# A nanobody against Myxococcia acylphosphatase

The starting design is a 119-residue nanobody (VHH) set against a helix and the neighboring strands of a Myxococcia acylphosphatase. All structures and outcomes here come from a structural model: they are plausible predictions, unchecked by experiment.

Target sequence: MRRIHAIVSGRVQGVSYRASTASEARRLGVTGWVRNLPDGRVELEAEGPDDQIAALVTWCHAGPPSAQVSGVAIEEREVTGKDTAFSVTR

Starting design: QVKLQESGGGLVQPGGSLRLSCASSVPVFRIQFMGWYRQAPGKQRELVAGITKDLTTNYADSVKGRFTISRDDAKNTVFLQMNSLTTEDTAVYYCNALRVTPSSIKNYWGQGTQVTVSS

Folding the sequences together gives this model.
């Protein structure tokens, strides 16, 4: 089990990035959350098995078809076990 | 620590082809994701093509059918074959690697190689 914090830069708001991230995370069985930042970036935290977290971060580089990702900044966090689903938050 | 070295950029006429190379300081078969990003003057950087550890590929819509990413484990290198180039493909091209180990998850970037499509 591993937890990451990620900041996604680029043209990533207004292109269904959050909804698509949540869909991919649920497909992978990863818990956590995703939100838009006021500066135009997308922020997420994700918790799950190592392979599934690696797959989600890999997907974040591509995003949905309308997105233009310029980078994915990642920091590792301590596992909490407190997320029961993957949600889109404010 | 992963060090990435791009090569193969240059000047090419519209309709021409180029092949970019990204050599890695660690075995490419151990890297979770490698990708090519590009940044044109005055524009944000964008992912052009990516390849996963299990060889699944992804492409930006603007390059599908023209660009091909591949991985050569013996040469420890990822390639981007670029065909049918247009002036819209003019950019600095950057290699990116997502390295996943038990102790870290990190992205690494190369210095970039210039591709110029001009008649």
């Amino acid at each position: 089990m591993r937890r990451i914090h990620a900041i996604v830069s680029g043209r990533v708001q207004g292109v269904s990035y959050r909804a698509s991230t949540a869909s991919e995370a649920r497909r992978l069985g990863v818990t956590g959350w995703v939100r838009n930042l006021p500066d135009g970036r997308v922020e997420l935290e994700a918790e799950g098995p190592d392979d599934q977290i690696a797959a989600l971060v890999t997907w974040c580089h591509a995003g949905p078809p309308s997105a233009q990702v310029s980078g994915v900044a990642i920091e590792e966090r301590e596992v909490t076990g407190k997320d029961t689903a993957f949600s889109v938050t404010r | 620590q992963v060090k990435l070295q791009e090569s193969g950029g240059g000047l090419v006429q519209p309709g021409g082809s180029l092949r970019l190379s990204c050599a890695s300081s660690v075995p490419v078969f151990r890297i979770q994701f490698m990708g090519w990003y590009r940044q044109a003057p005055g524009k944000q950087r964008e992912l052009v093509a990516g390849i996963t550890k299990d060889l699944t590929t992804n492409y930006a819509d603007s390059v599908k059918g023209r660009f091909t990413i591949s991985r050569d484990d013996a040469k420890n290198t990822v390639f981007l074959q670029m065909n049918s180039l247009t002036t819209e493909d003019t950019a600095v091209y950057y290699c990116n690697a997502l390295r996943v180990t038990p102790s870290s998850i990190k992205n690494y970037w190369g210095q970039g190689t210039q591709v110029t499509v001009s008649s």

Residues are numbered sequentially along each chain, without an antibody numbering scheme. The binder's F33 in CDR1, and L98 and V100 in CDR3, cover the target helix carrying A54, V57, T58 and H61. Further along CDR3, the backbone of T101 and P102 hydrogen-bonds to target R2, and I105 lies against target R2 and I74. The binder's framework contributes too: Y37 hydrogen-bonds to target H61, while R45 and L47 bond to the target backbone at S70 and V69.

## N107T

Binder N107, in CDR3, hydrogen-bonds to target H61 and the backbone of V72. With threonine here, the variant is predicted to bind worse than the running best, which is the starting design. T107 only grazes target I74, probably being too short to make either bond.

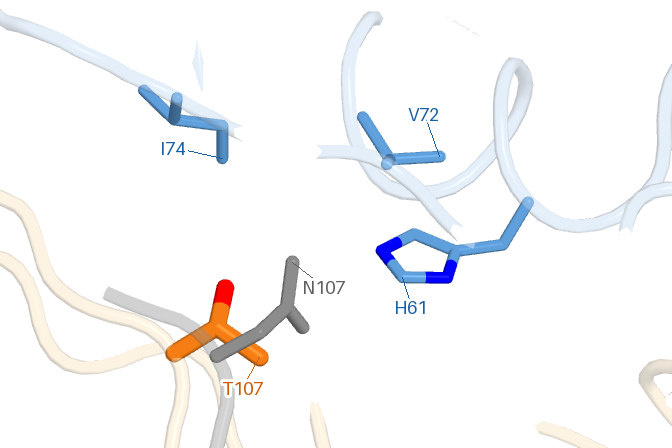
N107T near target H61, V72 and I74, with the old side chain gray, the new one orange and target residues blue. Each close-up shows one of several predicted models, with close polar atoms joined by dashes; only those that persist from model to model count as bonds in the text.

## L98Y

Binder L98 rests on V57 of the target helix. The computed effect of tyrosine is strongly unfavorable. The model cannot place the variant reliably, perhaps because this largely nonpolar spot has no room or partner for a hydroxyl.

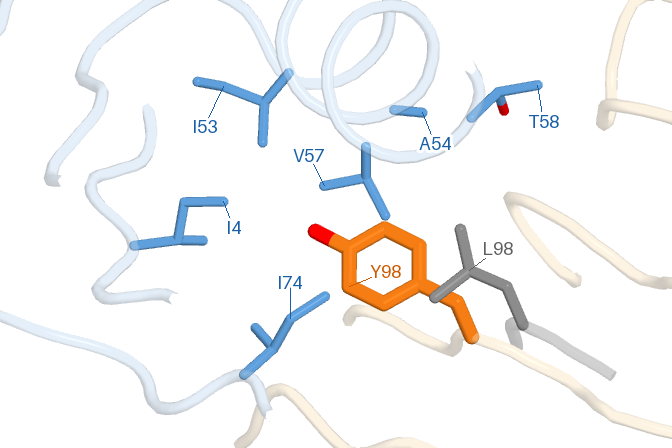
L98Y among target I4, I53, A54, V57, T58 and I74.

## F33H

Binder F33 lies against target T58 and H61. If histidine replaces it, predicted binding stays about flat. H33 keeps both contacts, suggesting that either ring serves, while binder I105 trades target R2 for V57. F33 stays.

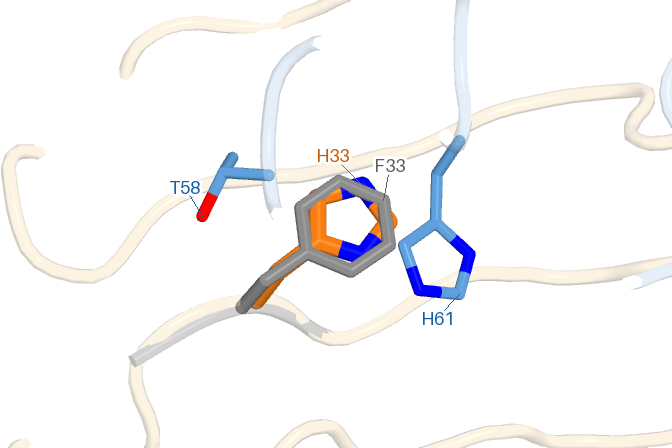
F33H beside target T58 and H61.

## L98F

Binder L98, the leucine on target V57, becomes phenylalanine. According to the prediction, this variant binds better, and it becomes the running best. F98 reaches target A54, V57, H61 and I74, apparently bridging helix and strand with a nonpolar ring. That seems to outweigh losing the binder's Y37 bond to H61 and P102 bond to R2. Binder I105 also shifts from target I74 to E76.

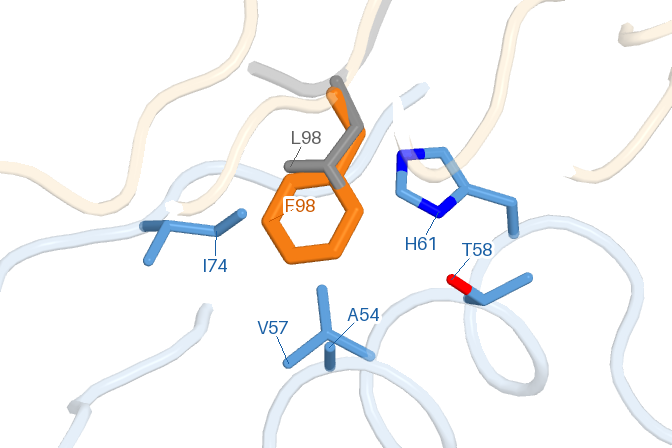
L98F with target A54, V57, T58, H61 and I74.

## N107D

Aspartate replaces binder N107, which still bonds to target H61 and the V72 backbone. The modelled effect is strongly unfavorable, and no dependable pose emerges. Aspartate adds a charge and lacks the amide's hydrogen-bond donor, which may be costly in this arrangement.

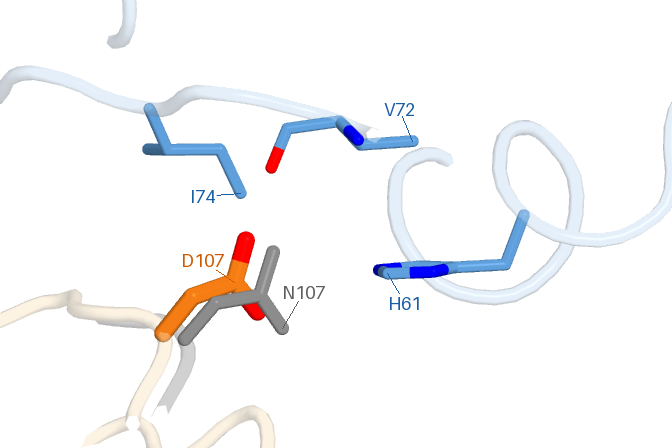
N107D near target H61, V72 and I74.

## F29S

Binder F29, in CDR1, has no lasting contact with the target. With serine here, predicted binding goes up, and the substitution is carried forward. S29 makes no lasting contact either, but the pose shifts. Binder Q32, L47 and T52 gain contacts with target T58, S70 and H61, respectively, while F33, Y37 and Q44 lose theirs with T58, S70 and G10. The effect is presumably indirect, perhaps through the shape of CDR1.

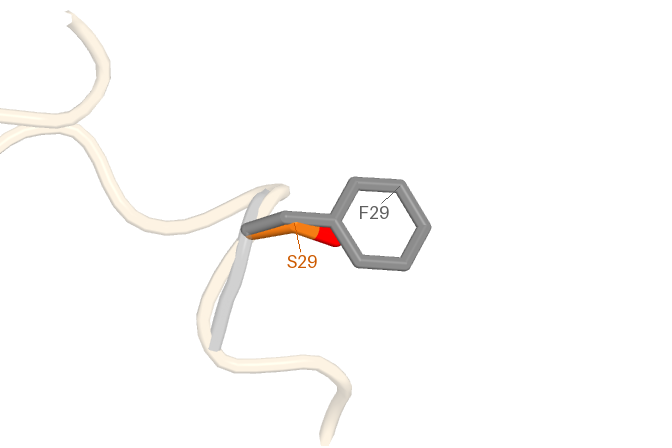
F29S, with the old binder laid onto the new pose and no target residue close enough to draw.

## N107D alongside S29

In the shifted pose, binder N107 no longer holds the target steadily. The aspartate variant is predicted to bind far worse than the running best. Its placement is uncertain, and lost asparagine bonds cannot explain the drop this time. A poorly accommodated charge might.

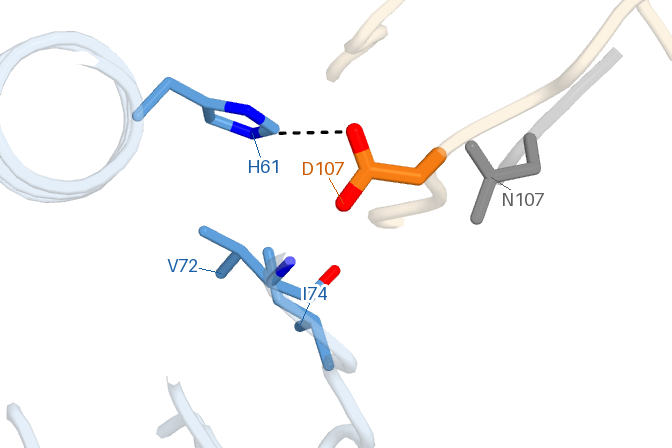
N107D with target H61, V72 and I74.

## Q32T, F33V, Y59L and S104G

Binder Q32 touches target T58, F33 touches H61, the Y59 backbone bonds to Q68, and S104 brushes R2. Together, the substitutions have a strongly unfavorable computed effect. The model finds no convincing complex. Shorter CDR1 side chains may uncover the helix, but no single substitution can be blamed.

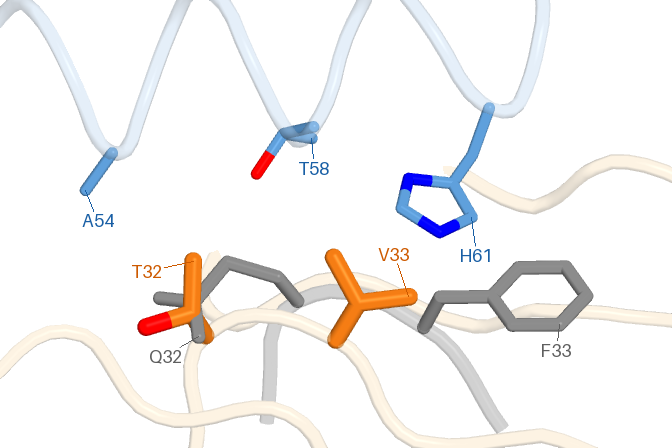
Q32T and F33V near target A54, T58 and H61.

## R99Y

Binder R99, in CDR3, makes no sustained target contact. If it becomes tyrosine, predicted binding goes down. Y99 also stays off the target, but the pose moves, reversing the contact changes seen with F29S. The contacts do not show why.

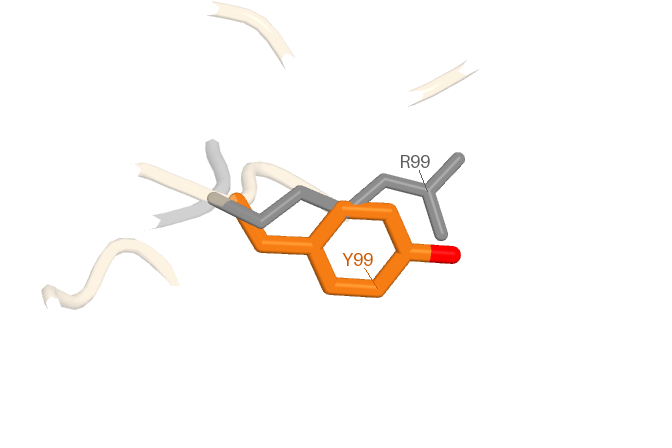
R99Y, with no target residue close enough to draw.

## D54L, V100E, P102D and S104W

Binder D54 skims target T58, V100 sits on A54 and V57, the P102 backbone bonds to R2, and S104 brushes R2. This variant is predicted to bind far worse than the running best, and it has no reliable pose. Putting glutamate on a nonpolar patch and removing a loop-stiffening proline are possible causes, neither tested alone.

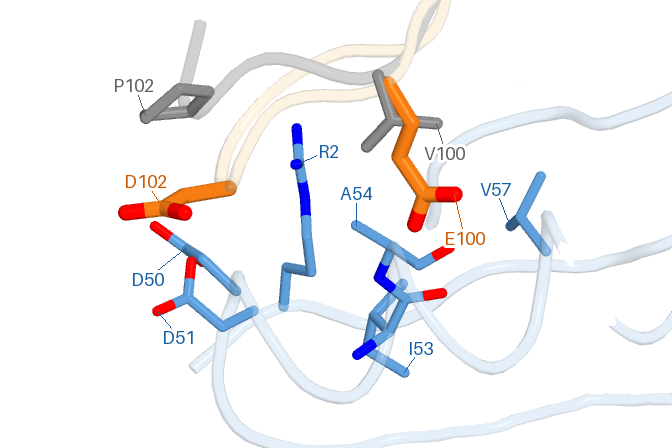
V100E and P102D, with the variant laid onto the earlier pose, near target R2, D50, D51, I53, A54 and V57.

## R30S, T52K, T56G and N107D

In CDR2, binder T52 touches target H61 and A62, and T56 touches A62. Binder R30 and N107 have no steady partners. The combined effect is computed to be favorable, and all four substitutions enter the running best.

The pose shifts again. Binder K52 lies against target T58, D107 contacts and hydrogen-bonds to H61, and S30 and G56 stay clear. Binder Q32 now hydrogen-bonds to T58, and F33 and Y37 regain T58 and S70, while L47 leaves S70 and Y59 loses its bond to Q68. Aspartate, harmful alone in both earlier settings, may need this pose to pair with the histidine. Credit belongs to the set as a whole.

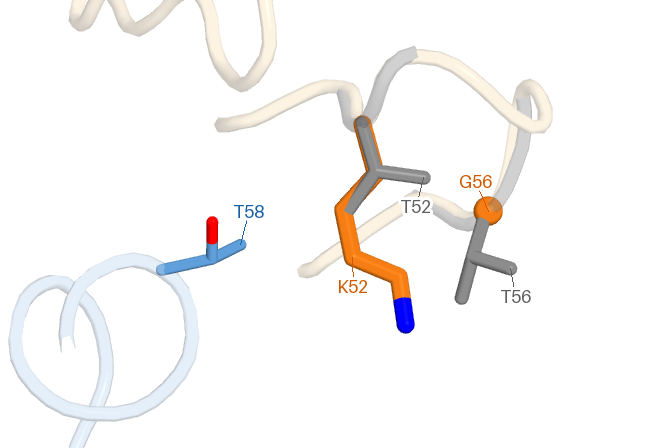
T52K and T56G near target T58, with the old binder laid onto the new pose.

## Q32L

Binder Q32 touches target A54 and hydrogen-bonds to T58. With leucine here, predicted binding falls sharply. L32 keeps the A54 contact but cannot bond to the threonine hydroxyl, and binder V100 loses A54. The polar tip of glutamine probably matters.

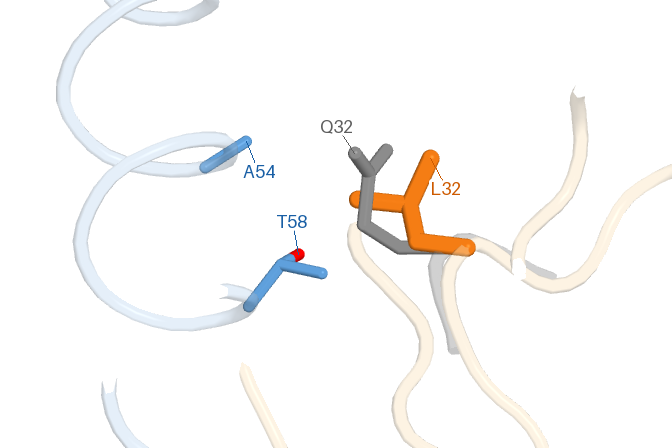
Q32L beside target A54 and T58.

## K52Q

Binder K52 leans on target T58. According to the prediction, the glutamine variant binds far worse than the running best. No trustworthy pose remains. This arrangement may depend on lysine's reach or charge, although the T58 contact alone does not explain so large a loss.

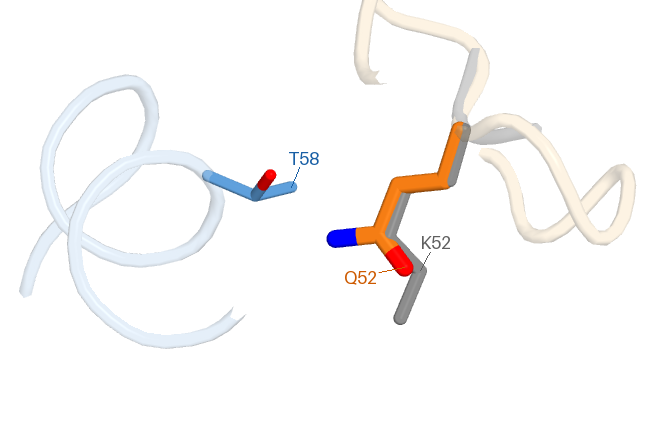
K52Q near target T58, with the variant laid onto the earlier pose.

## K52Y, F98L, K106R and D107T

Binder K52 touches target T58, F98 spans A54, V57, T58, H61 and I74, K106 grazes I74, and D107 bonds to H61. The modelled effect of replacing them is strongly unfavorable, leaving the pose unresolved. Several helix contacts are disturbed at once, so their shares cannot be separated.

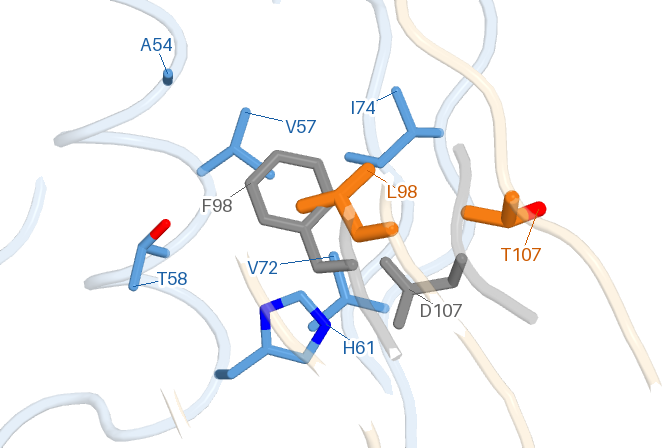
F98L and D107T among target A54, V57, T58, H61, V72 and I74.

## F98L

Binder F98, which stretches from the target helix to I74, returns to leucine on its own. Predicted binding drops steeply. L98 keeps only target V57 and T58, and binder I105 loses I4 and E76. Leucine appears too small to fill the space.

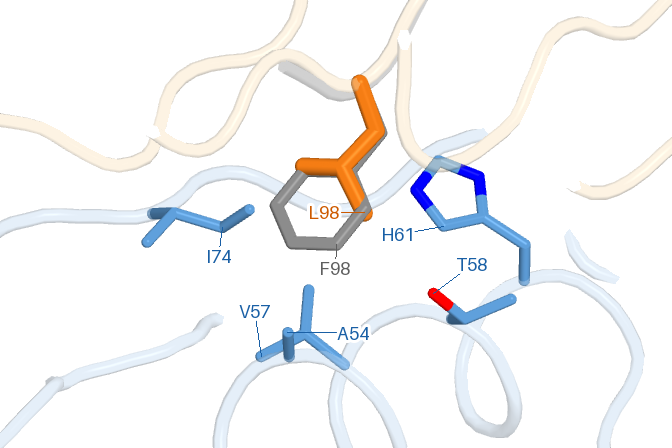
F98L with target A54, V57, T58, H61 and I74.

## F98W

Tryptophan replaces binder F98 at the same junction of target helix and strand. The variant is predicted to bind far worse than the running best, and the model cannot settle on a pose. Together with the tyrosine result, this suggests that the site accepts little extra bulk or polarity beyond a phenyl ring.

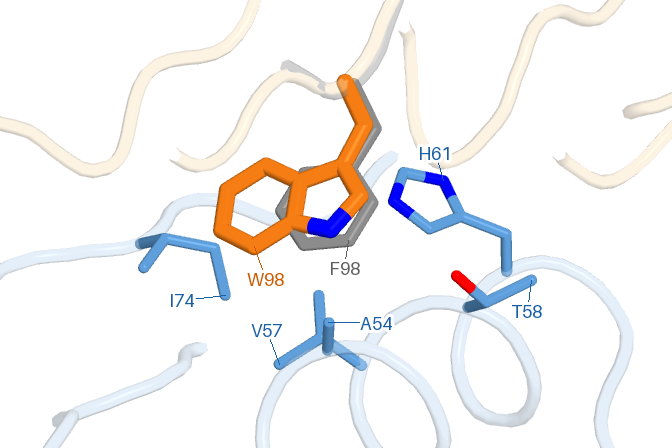
F98W with target A54, V57, T58, H61 and I74.

## N96Y

Binder N96, at the base of CDR3, only brushes target H61. The computed effect of tyrosine is unfavorable. Y96 contacts and hydrogen-bonds to H61, binder Y37 and L47 also engage it, and Y37 reaches target G71. However, binder F98 loses T58 and H61, and Q32 loses its bond to T58. The new ring seems to displace more valuable contacts.

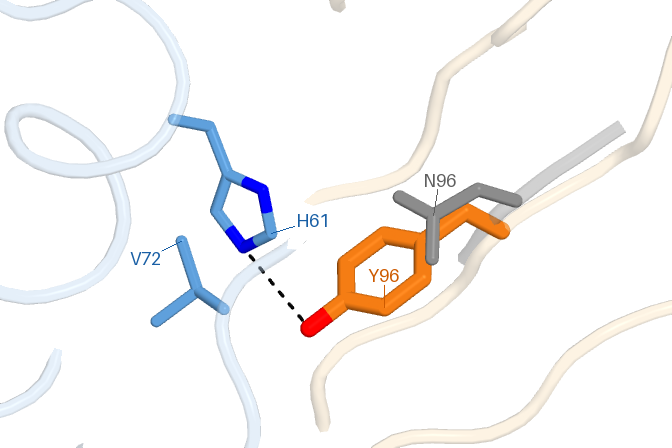
N96Y near target H61 and V72.

## Final design

The best design overall carries F29S, R30S, T52K, T56G, L98F and N107D. It is predicted to bind far better than the start, with a confidently modelled interface.

Final sequence: QVKLQESGGGLVQPGGSLRLSCASSVPVSSIQFMGWYRQAPGKQRELVAGIKKDLGTNYADSVKGRFTISRDDAKNTVFLQMNSLTTEDTAVYYCNAFRVTPSSIKDYWGQGTQVTVSS

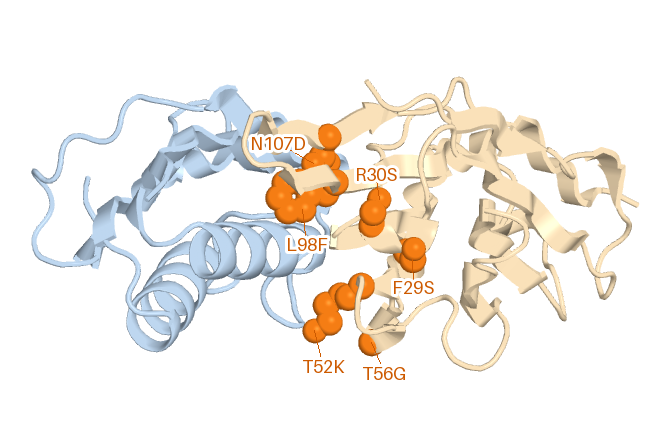
The final complex, with the target pale blue, the binder pale orange and the side chains that differ from the start as orange spheres.

## What this target wants

The predictions favor a binder that covers the target helix from A54 to H61 and reaches across to I74. Phenylalanine at binder position 98 fits this surface best of the residues tried, flanked by nonpolar V100 and I105. Target T58 favors a hydrogen-bonding glutamine at binder position 32 and, in the final pose, lysine at 52. A ring at 33 covers T58 and H61, with histidine doing about as well as phenylalanine in the starting design.

Aspartate at binder position 107 pairs with target H61, but is favored only in company with R30S, T52K and T56G. Serine at 29 appears to help indirectly. Around the edges, the binder's T101 and P102 backbone holds target R2, and framework R45, E46 and L47 hydrogen-bond along target Q68 to S70.

The predictions argue against leucine, tyrosine or tryptophan at binder position 98, leucine at 32, glutamine at 52, tyrosine at 96 or 99, and isolated swaps of N107 to threonine or aspartate. Extra contacts with target H61 look like a poor trade when they loosen the hold of F98 and Q32 on the helix.